# Side-chain changes in a minibinder against a barstar domain protein

The target was a barstar (barnase inhibitor) domain-containing protein from Mycobacteriales.

Target sequence: MTIALSQFLAPQLAPAPSVRGSAPVFGALDVGAPEFSGVRYQAPSGYRVRELRGKKMRTVAGVLDEFAAALQFPYYFGANKDAFDDCLRDLDDYLGSAEGYVVVIRDADQLLADAPQERAWLAEALSETADYWWQREIVFRVVVQGATEGLPSIGLHL

Starting binder sequence: SKKSSSKETEEIYQYLFWELWDLMQELDQIENSPDKSEEDKEKIRVLQEAIQIIQKKMQEMEQQQ

The predicted pose of the binder on its target:
């Protein structure tokens, strides 16, 4: 069972519940490369969509580099996990104010494929980022092409 | 009014989506834990059933749009 990509990216209609649950973050879209290129057209007006290449992110260092490039982290980015967390909370400084930030990841089966034990770290970091922005009434979502173990995702369709 | 009903439907759908998300995260956490107790196995069964119920409801709401 899948839900529509447009619903996964929809603006928040009610105040975020102040419950201890986490904000939704990961959606998986099992389509080929041409169809996946269409994801950015499903994002609402006022969203910032950035595309990352799973093939460049087989290691933690690759993840840090690809996120820094795609999300325009500042030149002084220290390329470590703490700096990564900090920069994900400053996206409005890098990408401008937005109603939502969407990270789309091609070839997600490649994501941390050389360091699969690190997938839990990435999942937690992005979940905490989604919680941070959710509390500010800003959507943060990650759409992956295909599937990745360790990123528990809701299935999506176009 | 038609618009009011549609907005309430969208809000209910978003509530169900967030509930689905929470249940899926809880299920993943238990399924990845080692040495599952009988209590853990029962929680897995309950979560799987709840997820299926919510997914069915969301699918029905999508078909009405």
């Amino acid at each position: 069972m899948t839900i529509a990509l447009s619903q996964f990216l929809a603006p928040q209609l009610a105040p975020a519940p102040s419950v201890r649950g986490s904000a939704p973050v990961f959606g998986a879209l099992d389509v080929g490369a041409p169809e996946f290129s269409g994801v950015r057209y499903q994002a609402p007006s006022g969203y910032r969509v950035r595309e990352l290449r799973g093939k460049k992110m087989r290691t933690v260092a690759g993840v840090l580099d690809e996120f820094a490039a795609a999300l325009q982290f500042p030149y002084y980015f220290g390329a470590n996990k703490d700096a990564f967390d900090d920069c994900l909370r400053d996206l409005d400084d890098y990408l401008g104010s937005a109603e939502g930030y969407v990270v789309v990841i091609r070839d997600a089966d490649q994501l941390l494929a050389d360091a699969p034990q690190e997938r839990a770290w990435l999942a937690e970091a992005l979940s905490e980022t989604a919680d941070y922005w959710w509390q500010r009434e800003i959507v943060f979502r990650v759409v992956v092409q295909g599937a990745t173990e360790g990123l528990p995702s809701i299935g999506l369709h176009l | 009014s038609k618009k009011s009903s549609s907005k309430e439907t969208e809000e209910i759908y978003q509530y169900l989506f967030w509930e689905l998300w929470d249940l899926m995260q809880e299920l993943d956490q238990i399924e990845n834990s080692p040495d599952k107790s009988e209590e853990d196995k029962e929680k897995i069964r309950v979560l799987q059933e709840a997820i299926q119920i919510i997914q069915k409801k969301m699918q029905e709401m999508e078909q009405q749009q």

All structures and effects described here came from a structure prediction model, and real binding may differ.

Step 1. The change p.Met58Phe was predicted to diminish binding. Met58, in the binder's second helix, had only grazed the target's Ile3, and with phenylalanine there the complex could not be modelled with confidence. A rigid ring may have been too bulky for the space beside the target's N-terminus.

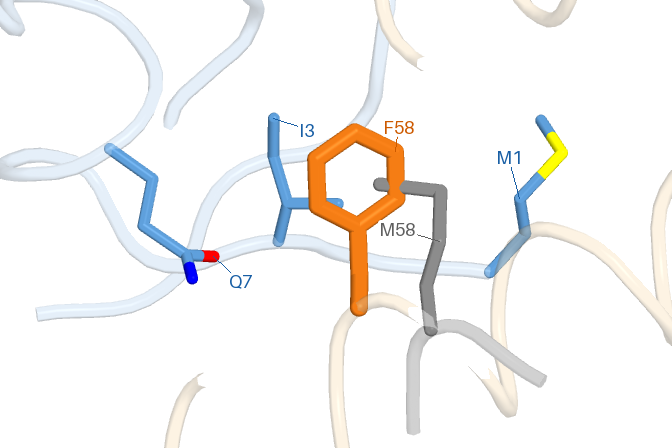
The site of p.Met58Phe beside target Met1, Ile3 and Gln7, with the old side chain gray, the new one orange and target residues blue. Throughout, dashed lines are the polar contacts of just the one model drawn; the discussion ignores those that don't recur across predictions.

Step 2. With p.Gln14Leu, in the binder's first helix, predicted binding fell sharply. Gln14 had hydrogen-bonded to the backbone of target Pro11 and Leu13 while resting against Leu13. The variant gave no reliable pose. Leucine is similar in size but cannot form side-chain hydrogen bonds, so it probably left that loop backbone without a partner.

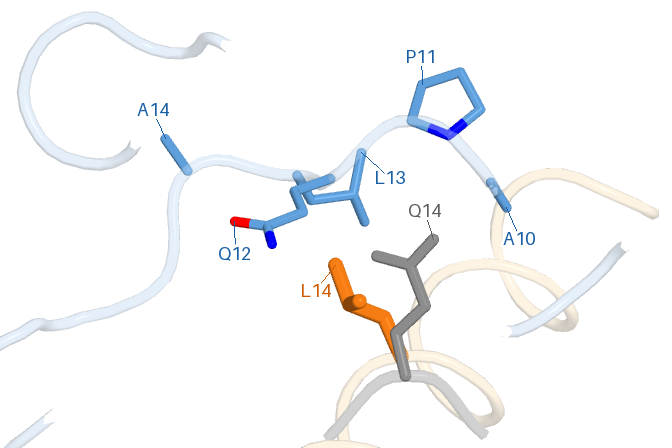
The change p.Gln14Leu, with target residues Ala10 to Ala14.

Step 3. Making p.Trp21Leu diminished predicted binding. From the first helix, the indole had covered target Ala23, Pro24, Val25 and Phe26, where a loop runs into a strand. No dependable placement emerged with leucine, which is hydrophobic but presumably too small to span that surface.

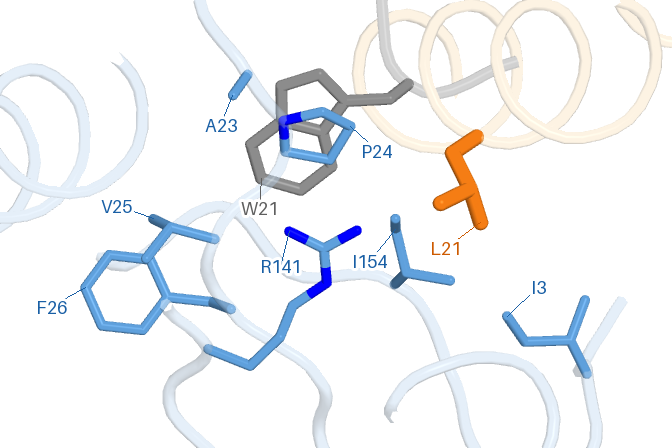
The change p.Trp21Leu, with target Ala23 to Phe26 and Ile154.

Step 4. The change p.Glu10His left predicted binding about the same and was not kept. Both side chains lay against target Leu13 from early in the first helix, suggesting that this contact did not depend on a negative charge.

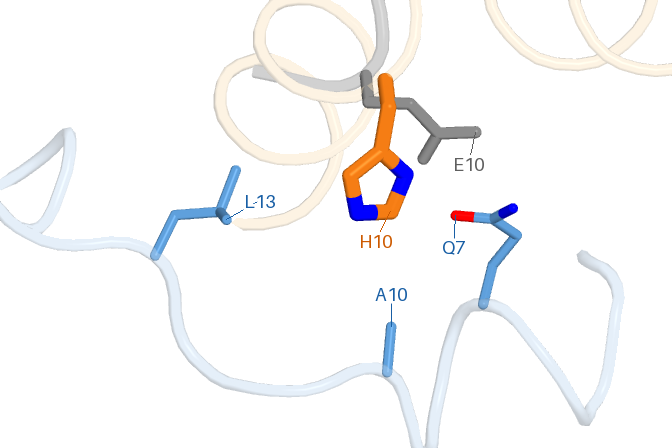
The change p.Glu10His, with target Gln7, Ala10 and Leu13.

Step 5. For p.Phe17Tyr, the prediction was a large loss of binding. Phe17, in the first helix, had sat among target Ile3, Phe8, Pro24 and Ile154, and the tyrosine variant could not be placed reliably. The added hydroxyl probably either crowded this hydrophobic pocket or was buried without a hydrogen-bond partner.

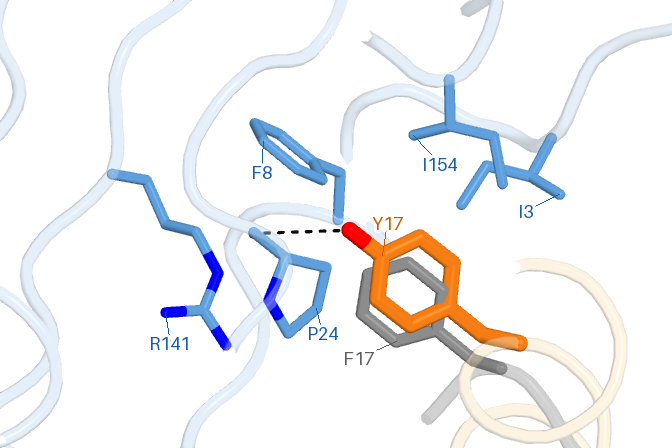
The change p.Phe17Tyr, with target Ile3, Phe8, Pro24 and Ile154.

Step 6. The change p.Met58Ile was predicted to boost binding, and the variant became the best design so far. Isoleucine packed against target Ile3, which methionine had only brushed, and binder Glu62 gained a hydrogen bond to target His157. A compact aliphatic group seemed to fit this setting more easily than the ring of step 1.

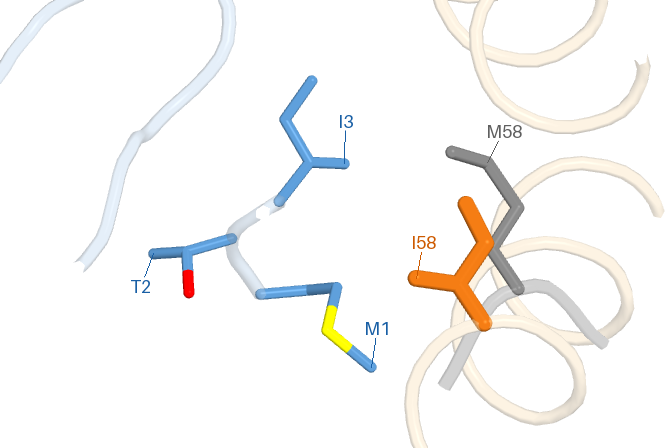
The change p.Met58Ile, with target Met1, Thr2 and Ile3.

Step 7. With p.Leu20Ser, predicted binding was greatly diminished. Leu20, in the first helix, had lain against Ile154 on a target strand, and no trustworthy pose was found for the variant. Small, polar serine would probably leave that isoleucine uncovered, and it also supports a helix less well.

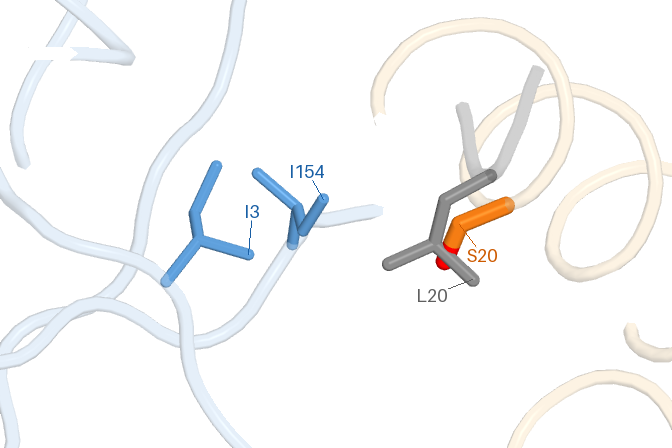
The change p.Leu20Ser, with target Ile3 and Ile154.

Step 8. Introducing p.Glu11Ile boosted predicted binding, and the change was carried forward. Both residues touched target Leu13 from the first helix, but isoleucine offered a nonpolar partner in place of a carboxylate, a likely reason for the gain. Nearby, binder Tyr15 traded target Pro17 for Ala14, and binder Trp18 gave up target Ala23 while gaining Ala14 and Pro15. The bond from binder Glu62 to target His157 disappeared, so it was evidently dispensable.

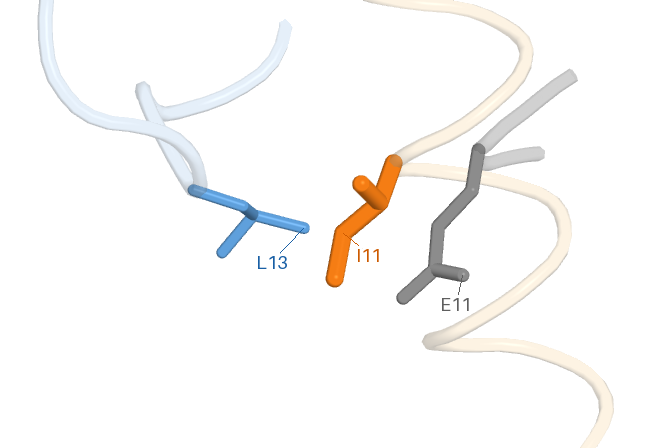
The change p.Glu11Ile, with target Leu13.

Step 9. Predicted binding was essentially unaffected by p.Gln55Val, and glutamine stayed. Either side chain reached from the second helix to target Met1. A chain terminus is often mobile, which may explain why a more hydrophobic partner brought no benefit.

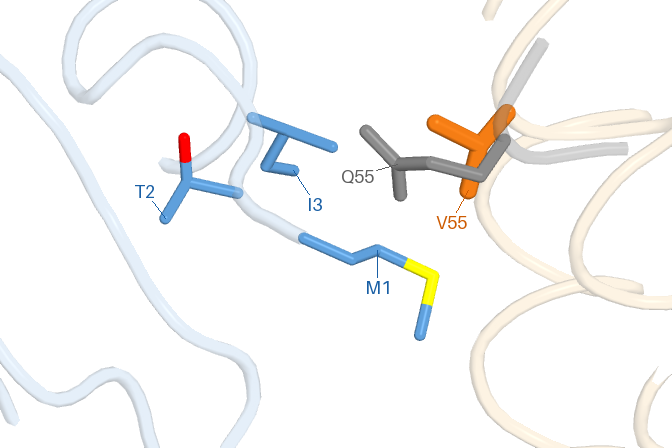
The change p.Gln55Val, with target Met1, Thr2 and Ile3.

Step 10. The change p.Ile58Met was predicted to boost binding, so the original methionine returned to the best design so far. By then Ile58 was only skimming target Ile3, and methionine did the same, so the contacts did not explain the gain. The preference was the reverse of that in step 6, perhaps because Ile11 had altered how the binder sat.

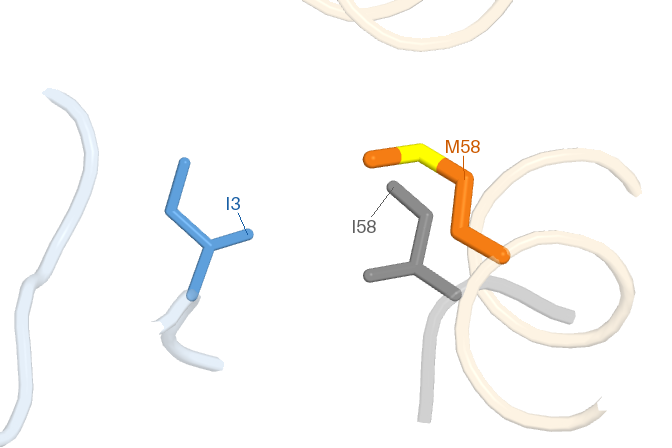
The change p.Ile58Met, with target Ile3.

Step 11. Making p.Tyr13Phe neither boosted nor diminished predicted binding appreciably, and tyrosine was retained. Both rings leaned from the first helix onto Gln7 in a target helix, so the hydroxyl appeared to add little.

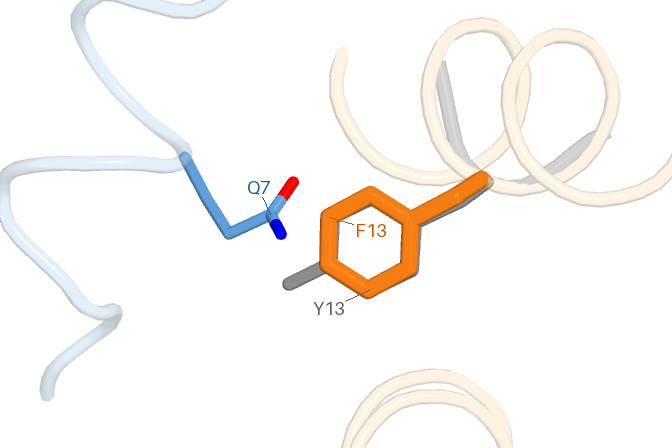
The change p.Tyr13Phe, with target Gln7.

Step 12. A steep drop in binding was predicted for p.Gln14Glu. At this stage Gln14 was hydrogen-bonded to the backbone of target Pro11, Leu13 and Ala14 and packed against Gln12. Glutamate kept the bonds to Leu13 and Ala14 but lost the one to Pro11. Proline's backbone offers only a carbonyl acceptor, which an amide can donate to and a carboxylate cannot, so the missing donor was a likely cause. Binder Trp18 also came away from target Gln12, Ala14 and Pro15. New contacts, from binder Tyr15 to target Pro17 and from binder Phe17 to target Arg141 and Ile154, did not compensate.

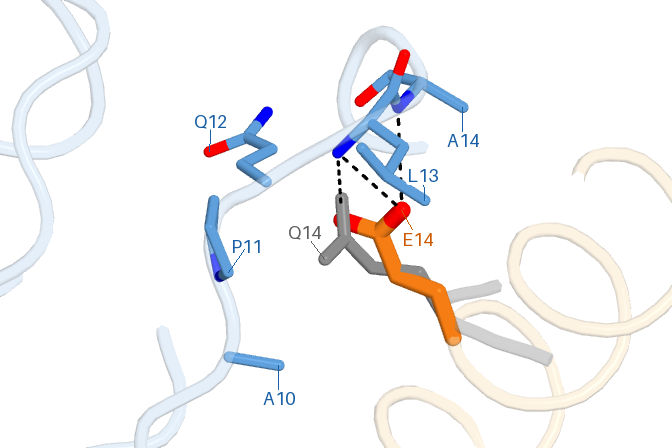
The change p.Gln14Glu, with target residues Ala10 to Ala14.

Step 13. The change p.Trp21Asn was predicted to diminish binding severely. Tryptophan had covered target Ala23 to Phe26 and Ile154, with a hydrogen bond to the Ala23 backbone. Asparagine retained only the packing on Pro24 and bonded to the Ser22 backbone instead. The binder shifted, its Gln14 leaving target Gln12 and its Asp22 losing a hydrogen bond to target Ser22. Together with step 3, this suggested that neither a smaller hydrophobe nor a small polar group could stand in for the broad indole.

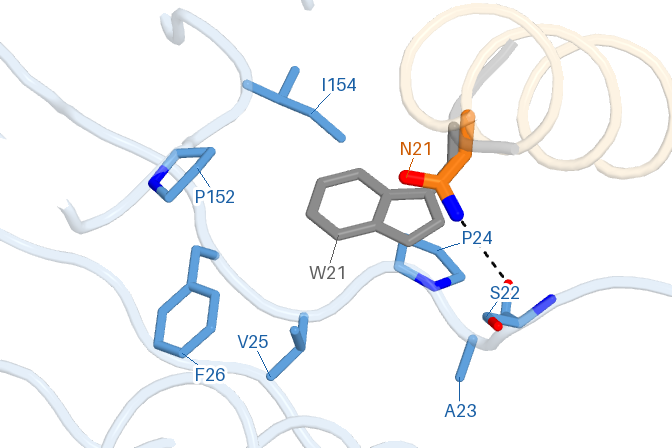
The change p.Trp21Asn, with target Ser22 to Phe26 and Ile154.

Step 14. With p.Tyr15Phe, predicted binding held roughly steady, and the change was not adopted. Either ring on the first helix packed against target Ala14, a contact that needs no hydroxyl. Binder Gln14 lost its bond to the Ala14 backbone at little apparent cost.

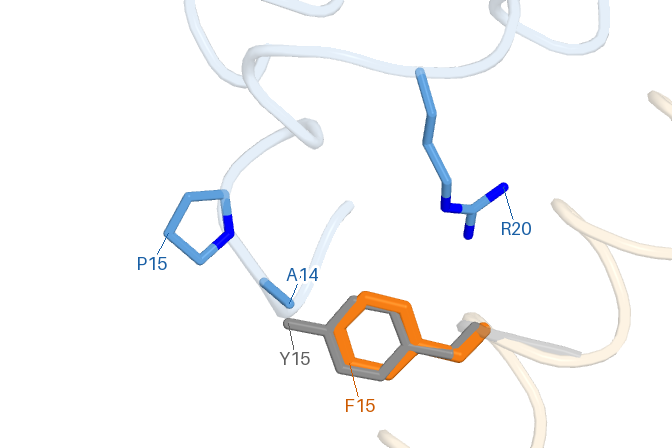
The change p.Tyr15Phe, with target Ala14, Pro15 and Arg20.

Step 15. The change p.Gln14Val greatly diminished predicted binding. Valine removed the amide that had engaged the backbone of target Pro11, Leu13 and Ala14, and the model could not settle on a convincing complex. Leucine, glutamate and valine all lack glutamine's side-chain donor, which strengthened the inference that this group anchored the loop.

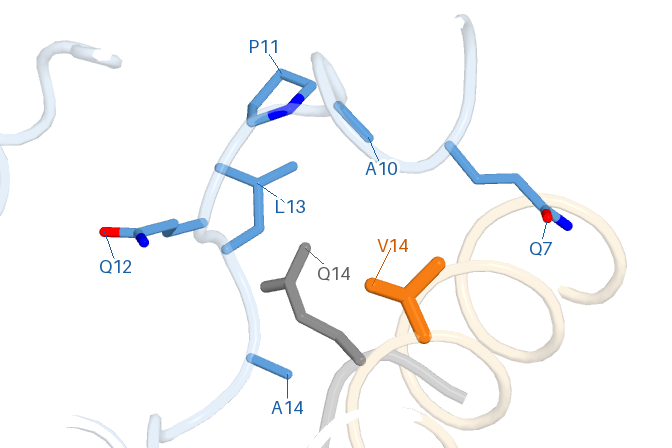
The change p.Gln14Val, with target Gln7 and Ala10 to Ala14.

Step 16. For p.Ile11Trp, the model predicted diminished binding. Tryptophan kept isoleucine's contact with target Leu13 and added both packing and a backbone hydrogen bond at Pro15. Binder Gln14 also picked up target Leu13, and binder Glu19 formed a salt bridge with target Arg20. These additions did not account for the loss, though the large ring may have strained the loop.

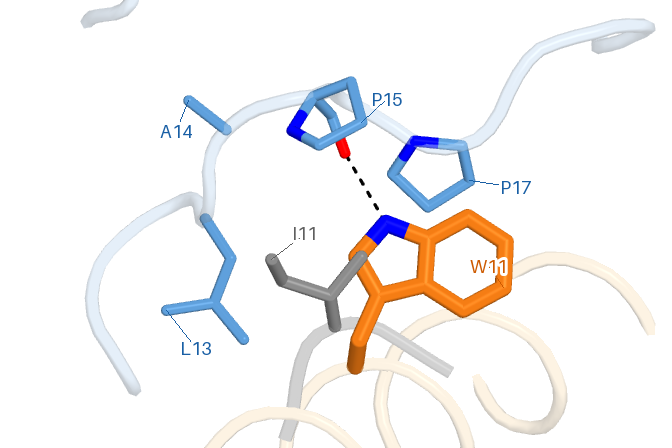
The change p.Ile11Trp, with target Leu13, Ala14, Pro15 and Pro17.

Step 17. Predicted binding dropped heavily with p.Phe17Ser. The phenyl ring had been touching target Ile3, Phe8 and Pro24, and the serine variant yielded no credible pose. Serine probably left a cavity and, like tyrosine, brought a hydroxyl into nonpolar surroundings.

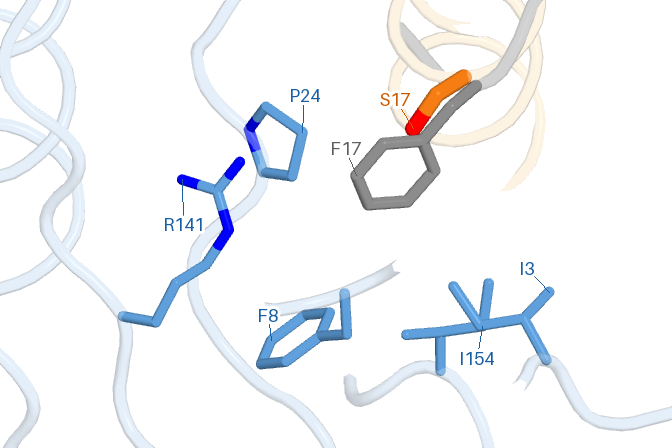
The p.Phe17Ser variant laid onto the earlier design's pose, with target Ile3, Phe8, Pro24 and Ile154.

Step 18. Made together, p.Glu10Gln and p.Phe17Leu were predicted to boost binding, and both were kept. Gln10 lay against target Leu13 as glutamate had. Leu17 kept the contact with target Pro24 but no longer reached Ile3 or Phe8. Elsewhere, binder Trp21 gained packing on target Ser22, binder Met58 closed onto target Ile3, and binder Gln59 bonded to the target's Thr2 backbone, while binder Gln14 lost its bond to target Ala14. A smaller but still nonpolar residue at position 17 may have let the helices settle closer. Neither change was tested alone, however, so the gain could not be assigned to either.

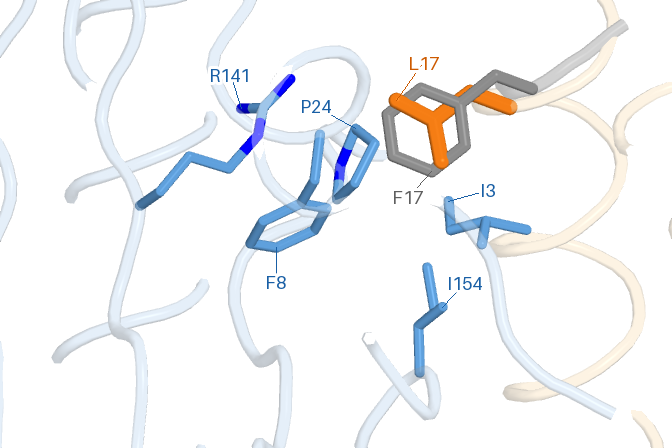
The change p.Phe17Leu, with target Ile3, Phe8, Pro24 and Ile154.

The design from step 18 was the best overall. It differed from the start by p.Glu10Gln, p.Glu11Ile and p.Phe17Leu, had a confidently modelled interface, and was predicted to bind far better.

Final binder sequence: SKKSSSKETQIIYQYLLWELWDLMQELDQIENSPDKSEEDKEKIRVLQEAIQIIQKKMQEMEQQQ

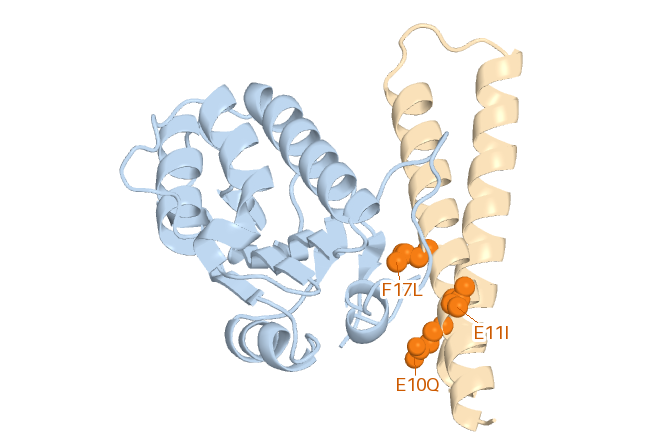
The final complex, with the target pale blue, the binder pale orange and side chains that differ from the start as orange spheres.

Overall, the predictions favored a binder whose first helix laid nonpolar side chains along the target's proline-rich loop and neighboring strands, with a specific polar anchor. That anchor was binder Gln14, whose amide bonded to the backbone of target Pro11 and Leu13. The main hydrophobic positions called for a broad tryptophan at 21 over target Ala23 to Phe26, leucine at 20 against target Ile154, and a hydroxyl-free hydrophobe at 17 against target Pro24, either phenylalanine or, alongside Gln10, leucine. At 11, a medium-sized aliphatic residue suited target Leu13 best. Binder Trp18 made extensive contacts with the loop and with target Trp134, but was never varied.

Binder positions 10, 13, 15 and 55 tolerated the substitutions tried, while at 58 the choice between methionine and isoleucine depended on the rest of the design. The predictions argued against removing the amide at 14, placing hydroxyl-bearing residues at 17 or 20, shrinking 21, and putting bulky aromatics at 11 or 58, even where, as at 11, the larger ring added contacts.